Nanobody mutations against a bacterial HicB-like antitoxin

The target is a bacterial HicB-like antitoxin of toxin-antitoxin system domain-containing protein.

Target sequence: MKHYYALFKKTDEAVEVEFPDLQGCLTFGNDWEEALENAEDALAAWLANAEPEFIKEPSKHRDLEHLSSGELVPILVDENIMTSYRKLKRFNVIFPAEVLKQIDKFRKKKGLKRSTFLQKAAEEYLQQHDAGT

Starting nanobody, numbered sequentially: QVQLQESGGGLVQAGGSLRLSCAASAATISNYVMGWYRQAPGKERAAAAAAGTGGATWAADSVKGRFTISRDNAKNTVYLQMNSLKPEDTAVYYCAARPYLTFDWDYWGQGTQVTVSS

Backbone model:
């Protein structure tokens, strides 16, 4: 799993988050949990829109320990979030009615949109059955 | 050293709107995290909103949905749009700046008074 360290600084009313390796990648939260969620989103968005030659490789914890202004927290790169920031394409699909009923029952229980369910299912299938070239 | 000057404060009726401006000089704001703080009578100074160098913004729960911070790096200016104002928003509003990764708000404006009447 690829990750970048972020500096987290809690203040009286906010948690501020900045990525030492990625200039301009920063966010905030009202508490620690919100800041963690926003950090994952901000990292994915930054990477999805960055030109490859400007993407610095992640520093190791040891190389960042001199930054004493906050706490170092590893933030995972989430490819699903990165995909949401890239251009999306619309296409039509046809499903057997009973299968679609099962999909809708499952996805509604999980709080997922139909498109999100299908995207995740397709990605999992590709990963498990990815043919060598 | 960046120097900050607020403007746009004044008296407004509850439910009204006001836009504060913070003009920066002596340095560009492009490398600074910018913020708005406020100090109500008898209270400690508290953060109201912040804007990062890359477009991320934050607002305190007490003003979320009503206050919007924005920045215009070309004009070297930061704004605070304040909507649906309440008497509790009465305070001196300060513009502040800090460099990336430092988290220490070392640069402050003089403040501008906002008074919200009931």
């Amino acid at each position: 799993m690829k990750h970048y360290y972020a500096l987290f600084k809690k203040t009286d009313e906010a948690v501020e988050v900045e990525f030492p390796d990625l200039q301009g990648c920063l966010t905030f939260g009202n508490d620690w949990e919100e800041a963690l969620e926003n950090a994952e989103d901000a990292l994915a968005a930054w990477l999805a829109n960055a030109e490859p030659e400007f993407i610095k490789e992640p520093s190791k914890h040891r190389d960042l320990e001199h930054l004493s202004s906050g706490e170092l927290v590893p933030i995972l790169v989430d490819e699903n979030i990165m995909t949401s920031y890239r251009k999306l394409k619309r296409f039509n699909v046809i499903f057997p009615a009973e299968v679609l009923k099962q999909i809708d029952k499952f996805r509604k229980k999980k709080g997922l949109k139909r498109s999100t369910f299908l995207q995740k299912a397709a990605e999992e299938y590709l990963q498990q059955h990815d043919a060598g070239t | 050293q960046v120097q900050l000057q607020e403007s746009g404060g004044g008296l407004v009726q509850a439910g009204g709107s006001l836009r504060l401006s913070c003009a920066a000089s002596a340095a560009t704001i492009s490398n600074y995290v910018m913020g708005w703080y406020r100090q109500a009578p008898g209270k400690e100074r508290a953060a109201a909103a912040a804007a990062g160098t890359g477009g991320a913004t934050w607002a305190a729960d007490s003003v979320k949905g009503r206050f919007t911070i924005s920045r215009d790096n070309a004009k070297n200016t930061v704004y605070l749009q304040m909507n649906s104002l309440k008497p509790e928003d009465t305070a001196v509003y300060y513009c502040a700046a800090r460099p990336y990764l430092t988290f220490d708000w070392d640069y402050w404006g003089q403040g501008t008074q906002v008074t919200v009447s009931s």

All structures and outcomes here are computed predictions, and none has been tested by experiment.

Mutant 1. Carrying N31V+T53L+T102I, the binder is predicted to bind far worse than the incumbent, here the starting design. Its Asn31 (CDR1) only grazes target Gln23, Thr53 (CDR2) brushes Gly24 and Leu26, and Thr102 (CDR3) brushes Ser69. All three polar side chains turn hydrophobic, and the mutant cannot be placed reliably on the target. Such light contacts do not explain so large a loss.

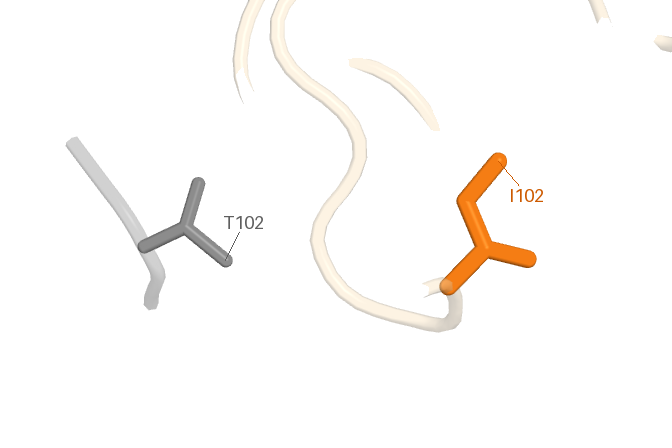
T102I, overlaid on the incumbent's pose, with the old side chain gray, the new one orange and no target residue (blue in these close-ups) near enough to draw. Dashes in these pictures mark polar contacts in a single prediction; the description keeps to bonds found in a majority of the models.

Mutant 2. The A51E+A56P+L101E variant is expected to bind much more weakly than the incumbent. In CDR2, Ala51 skims target Phe28 and Ala56 rests on Leu26. In CDR3, Leu101 lies against target Glu18 and Pro20 while its backbone hydrogen-bonds to Glu18 and Ser69. No dependable complex emerges. Placing glutamate beside the acidic Glu18 may cause repulsion, though either CDR2 mutation could also be responsible.

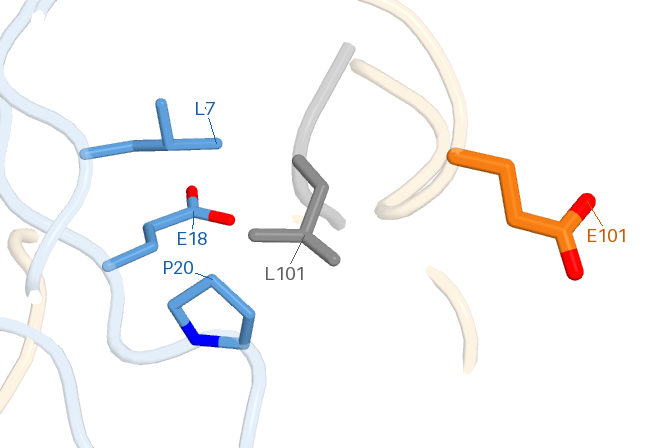
L101E, overlaid on the incumbent's pose, with target Leu7, Glu18 and Pro20.

Mutant 3. L101W+T102V+F103M is a drop, with far poorer predicted binding. The incumbent's Phe103, in CDR3, spreads across target strand residues Leu7, Lys9, Glu16 and Glu18 and reaches loop residue Ser69. Methionine lacks that flat ring, and tryptophan may crowd the space Leu101 fills. With three neighbors changed and the binding mode uncertain, the causes cannot be separated.

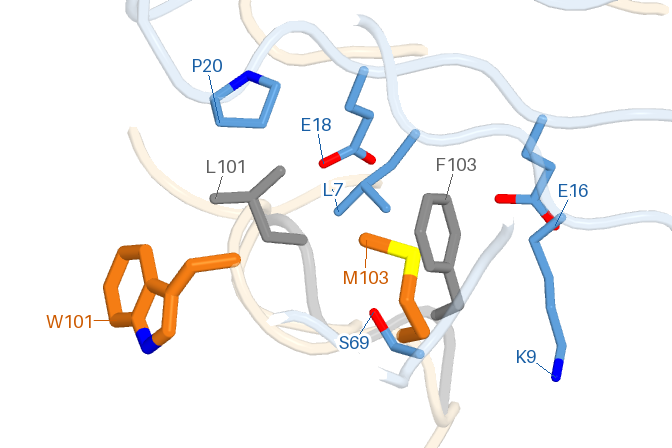
F103M and L101W, overlaid on the incumbent's pose, with target Leu7, Lys9, Glu16, Glu18, Pro20 and Ser69.

Mutant 4. Once N31L+F103K is made, the binder is expected to grip about as tightly as the incumbent, which stays. Leu31 grazes target Gly24 instead of Gln23, Lys103 finds no lasting partner, and the nanobody shifts. Its Thr53 now meets target Cys25 and hydrogen-bonds to the Leu26 backbone. Meanwhile, binder Trp58 loses Ala14 and Asn30, and Arg98 loses its salt bridge to Glu18. The new arrangement seems to compensate for the missing ring.

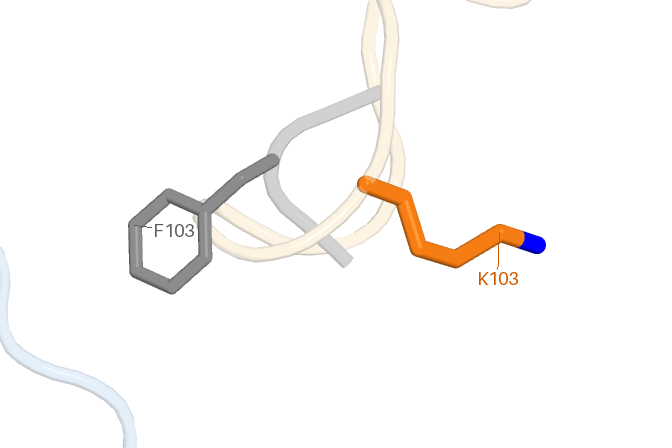
F103K, with the old binder overlaid on the new pose and no target residue near enough to draw.

Mutant 5. With Y100F+F103V, the binder falls far short of the incumbent in predicted binding. The incumbent's Tyr100, in CDR3, touches target Glu18 and Leu26 and hydrogen-bonds to the backbone of Phe19, Leu22 and Cys25. Phenylalanine removes the hydroxyl, while valine at 103 covers much less surface than the ring. No trustworthy placement results, and this pair cannot show whether the hydroxyl matters.

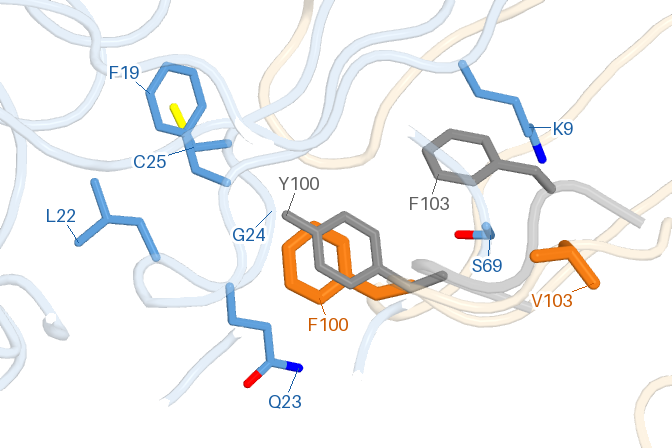
Y100F and F103V with target Lys9, Phe19, Leu22, Gln23, Gly24, Cys25 and Ser69.

Mutant 6. The F103I variant is predicted to show far weaker binding than the incumbent. This single mutation is enough to leave the complex unresolved. Isoleucine remains hydrophobic, so shape probably matters: a branched side chain may not lie across target Leu7, Lys9, Glu16 and Glu18 as a ring does. Lysine here is tolerated in mutant 4, but alongside N31L and in a different pose.

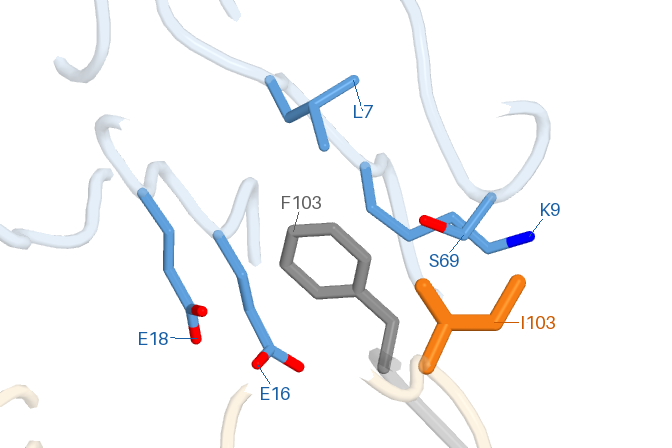
F103I, overlaid on the incumbent's pose, with target Leu7, Lys9, Glu16, Glu18 and Ser69.

Mutant 7. T53G+W58Y brings no predicted gain or loss, and the incumbent stays. Gly53 gives up threonine's faint contacts with target Gly24 and Leu26. Also in CDR2, Tyr58 keeps tryptophan's contact with target Phe28 and its hydrogen bond to Asn30, but no longer reaches Glu13 or Ala14. Binder Trp105 gains a hydrogen bond to Glu16. Tryptophan's full bulk appears dispensable.

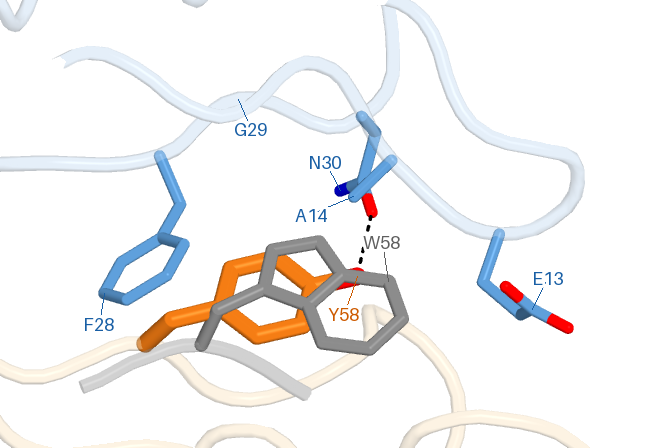
W58Y with target Glu13, Ala14, Phe28, Gly29 and Asn30.

Mutant 8. With W58V in place, the binder is predicted to grip more tightly, and this becomes the incumbent. Valine sits on target strand residues Thr27 and Phe28, giving up Glu13, Ala14 and Asn30. The nanobody repositions and its framework joins in: Tyr37 touches target Glu13 and hydrogen-bonds to Glu16, while Arg45 forms a salt bridge with Glu13. Removing the large ring plausibly lets these polar groups reach the acidic patch.

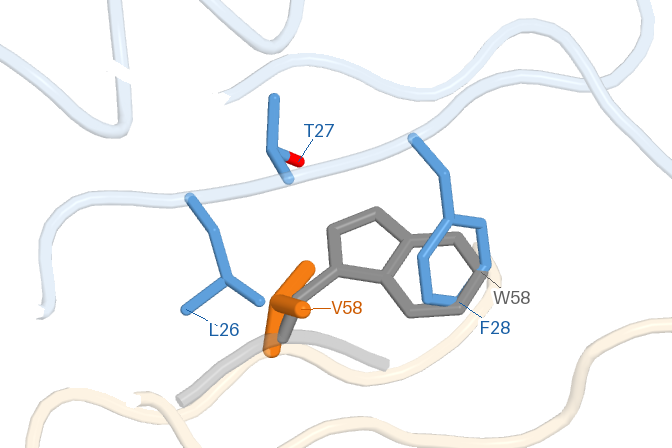
W58V, with the old binder overlaid on the new pose, beside target Leu26, Thr27 and Phe28.

Mutant 9. The binder carrying V58L+L101R+F103L is predicted to underperform the new incumbent by a wide margin. Its position on the target is unclear. Leucine lengthens the side chain facing target Thr27 and Phe28, and arginine brings charge where Leu101 meets Glu18 and Pro20. Leu103 replaces a ring that now also reaches target Val17. Any attraction between arginine and Glu18 is apparently insufficient to rescue the combination.

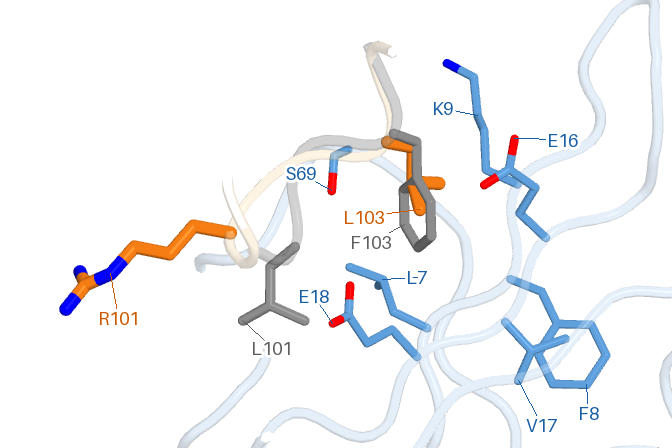
F103L and L101R, overlaid on the incumbent's pose, with target Leu7, Phe8, Lys9, Glu16, Val17, Glu18 and Ser69.

Mutant 10. V58T+L101M+F103P is expected to bind far more weakly than the incumbent. Threonine puts a hydroxyl beside target Thr27 and Phe28, and methionine is a more flexible stand-in for Leu101. Proline removes the Phe103 ring and constrains the CDR3 backbone near Leu101's hydrogen bonds. That makes it a reasonable suspect, but there is no convincing complex to confirm this.

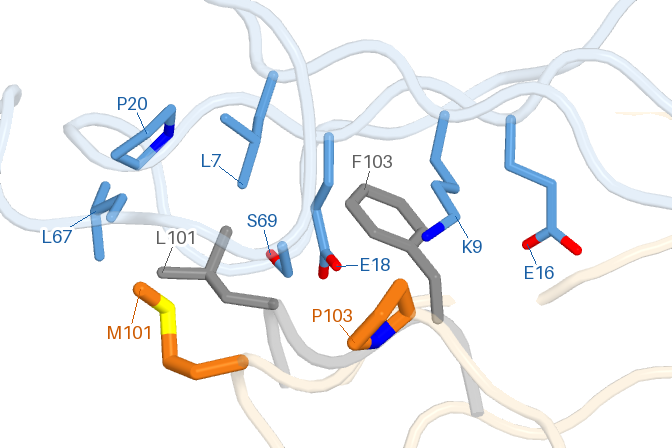
F103P and L101M, overlaid on the incumbent's pose, with target Leu7, Lys9, Glu16, Glu18, Pro20, Leu67 and Ser69.

Mutant 11. V33I is a drop, as it is modelled to bind worse than the incumbent. In the current pose, Val33 of CDR1 only brushes target Glu18 and Leu26, and isoleucine does the same. The extra carbon adds no new partner, and the contacts leave the decline unexplained.

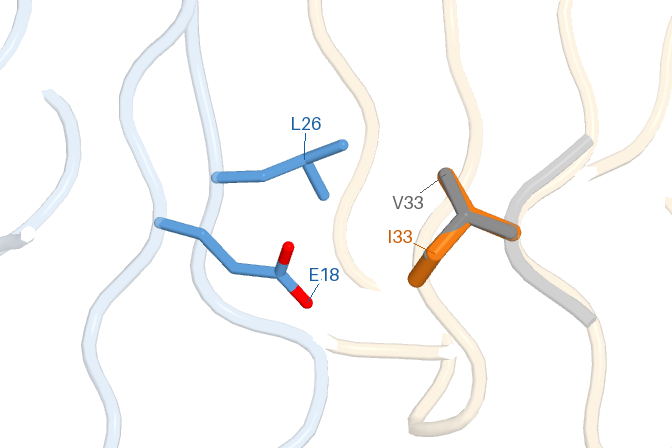
V33I with target Glu18 and Leu26.

Mutant 12. After A59E+Y100A, the binder is expected to hold the target more tightly, and both mutations are carried forward. Position 59, in CDR2, skims target Phe28 before and after. Tyr100, which by now touches target Glu18 and Gln23 and hydrogen-bonds to the Phe19 and Pro20 backbone, gives way to an alanine that just grazes Glu18. Binder Val33 settles onto target Leu26. Less bulk may allow a closer fit, though neither mutation is tested alone.

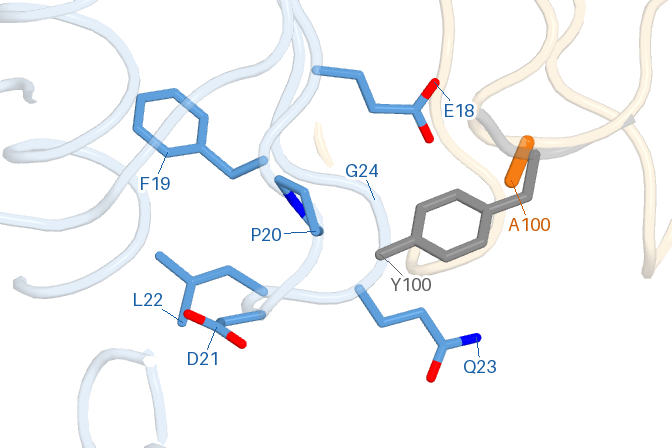
Y100A with target Glu18, Phe19, Pro20, Asp21, Leu22, Gln23 and Gly24.

Mutant 13. Bearing R98K+L101S, the binder trails the incumbent badly in predicted binding. Arg98, in CDR3, bridges target Glu16 and Glu18, while Leu101 now covers Leu7 as well as Glu18 and Pro20. Lysine keeps the charge but lacks arginine's broad, forked tip. Serine could keep the backbone hydrogen bonds but offers little hydrophobic surface. Either change might account for the absence of a settled complex.

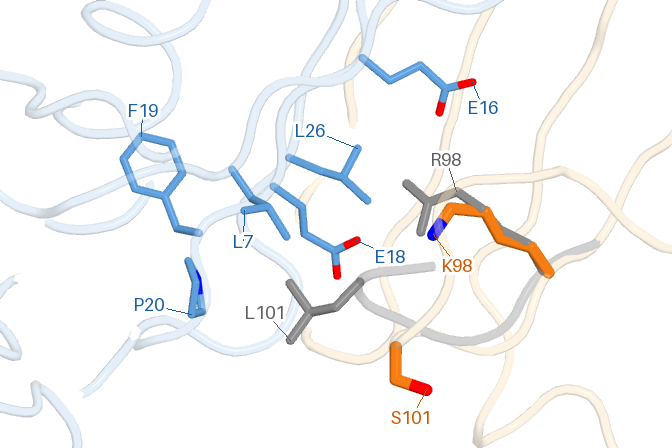
L101S and R98K, overlaid on the incumbent's pose, with target Leu7, Glu16, Glu18, Phe19, Pro20 and Leu26.

Mutant 14. The V33I+V58N+F103I variant is predicted to bind much more weakly than the incumbent. Binder Val33 rests on target Leu26, and Val58 spans Leu26, Thr27 and Phe28, a largely nonpolar stretch where asparagine seems ill suited. The mutant finds no reliable orientation. V33I and F103I each lower predicted binding alone in earlier backgrounds, so asparagine's share is unknown.

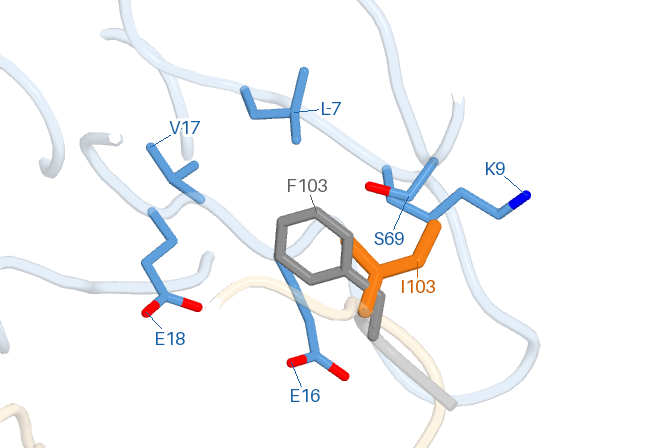
F103I, overlaid on the incumbent's pose, with target Leu7, Lys9, Glu16, Val17, Glu18 and Ser69.

Mutant 15. V58P+F103Y+W105I is a drop, with predicted binding far below the incumbent's. Proline may distort the binder's backbone opposite target Leu26, Thr27 and Phe28. Tyrosine keeps the ring at 103 but adds a hydroxyl. Isoleucine cannot make the hydrogen bond that Trp105, in CDR3, offers target Glu16. The complex is too uncertain to assign blame, so tyrosine at 103 remains an open question.

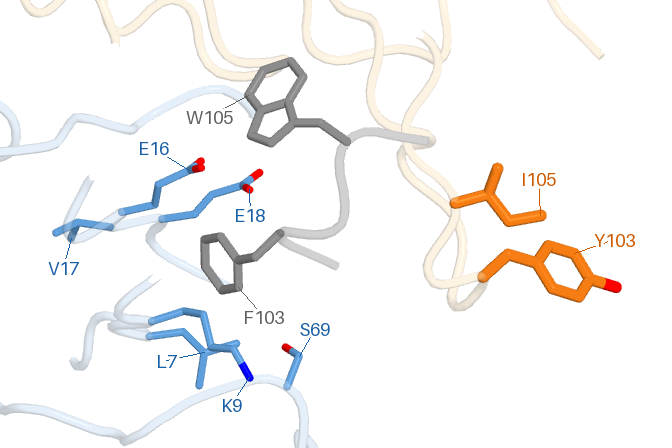
F103Y and W105I, overlaid on the incumbent's pose, with target Leu7, Lys9, Glu16, Val17, Glu18 and Ser69.

Mutant 16. Once A56Y+A100S+W105Y is made, the binder is predicted to grip more tightly than the incumbent, and all three mutations are kept. Where Ala56 only brushes target Gly24 and Trp46, tyrosine lies against helix residues Ala42 and Trp46. Ser100 stays small and adds a hydrogen bond to Glu18. Tyr105 merely grazes Glu16, losing tryptophan's hydrogen bond, and binder Arg98 loses its Glu16 salt bridge. The new contacts appear to outweigh these losses, but the credit cannot be divided.

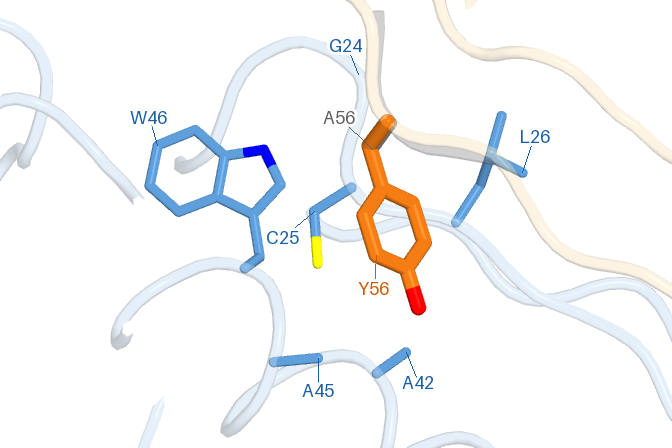
A56Y with target Gly24, Cys25, Leu26, Ala42, Ala45 and Trp46.

Mutant 16 is the best design overall. It differs from the start by A56Y+W58V+A59E+Y100S+W105Y, has a confidently modelled interface, and is predicted to bind far better.

Final nanobody: QVQLQESGGGLVQAGGSLRLSCAASAATISNYVMGWYRQAPGKERAAAAAAGTGGYTVEADSVKGRFTISRDNAKNTVYLQMNSLKPEDTAVYYCAARPSLTFDYDYWGQGTQVTVSS

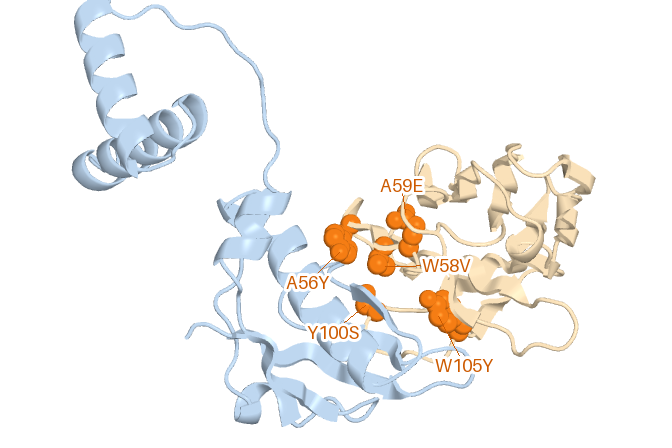
The whole final complex, with the target pale blue, the binder pale orange and side chains that differ from the start as orange spheres.

For this target, the predictions favor hydrophobic cover over its strands and polar partners for its glutamates. In CDR3, that means Phe103 across target Leu7, Lys9, Glu16, Val17 and Glu18, with Leu101 against Leu7 and Pro20 and hydrogen-bonding through its backbone. Binder Arg98 and a small Ser100 engage target Glu18, while framework Tyr37 and Arg45 engage Glu16 and Glu13. Compact nonpolar side chains suit the target's Leu26 to Phe28 stretch, chiefly binder Val33 and Val58, supported by Ala47, Ala50 and Ala60. An aromatic side chain at 56 reaches the target helix at Ala42 and Trp46, and binder Thr53 hydrogen-bonds to Gln23.

The predictions most clearly disfavor isoleucine at binder positions 103 and 33, and tryptophan rather than valine at 58. Every replacement of Leu101 or Arg98 also fares poorly, though always alongside other mutations. Acidic side chains near the target's glutamates call for caution, and binder Asp61 still sits close to target Glu34, a possible repulsion that remains untested.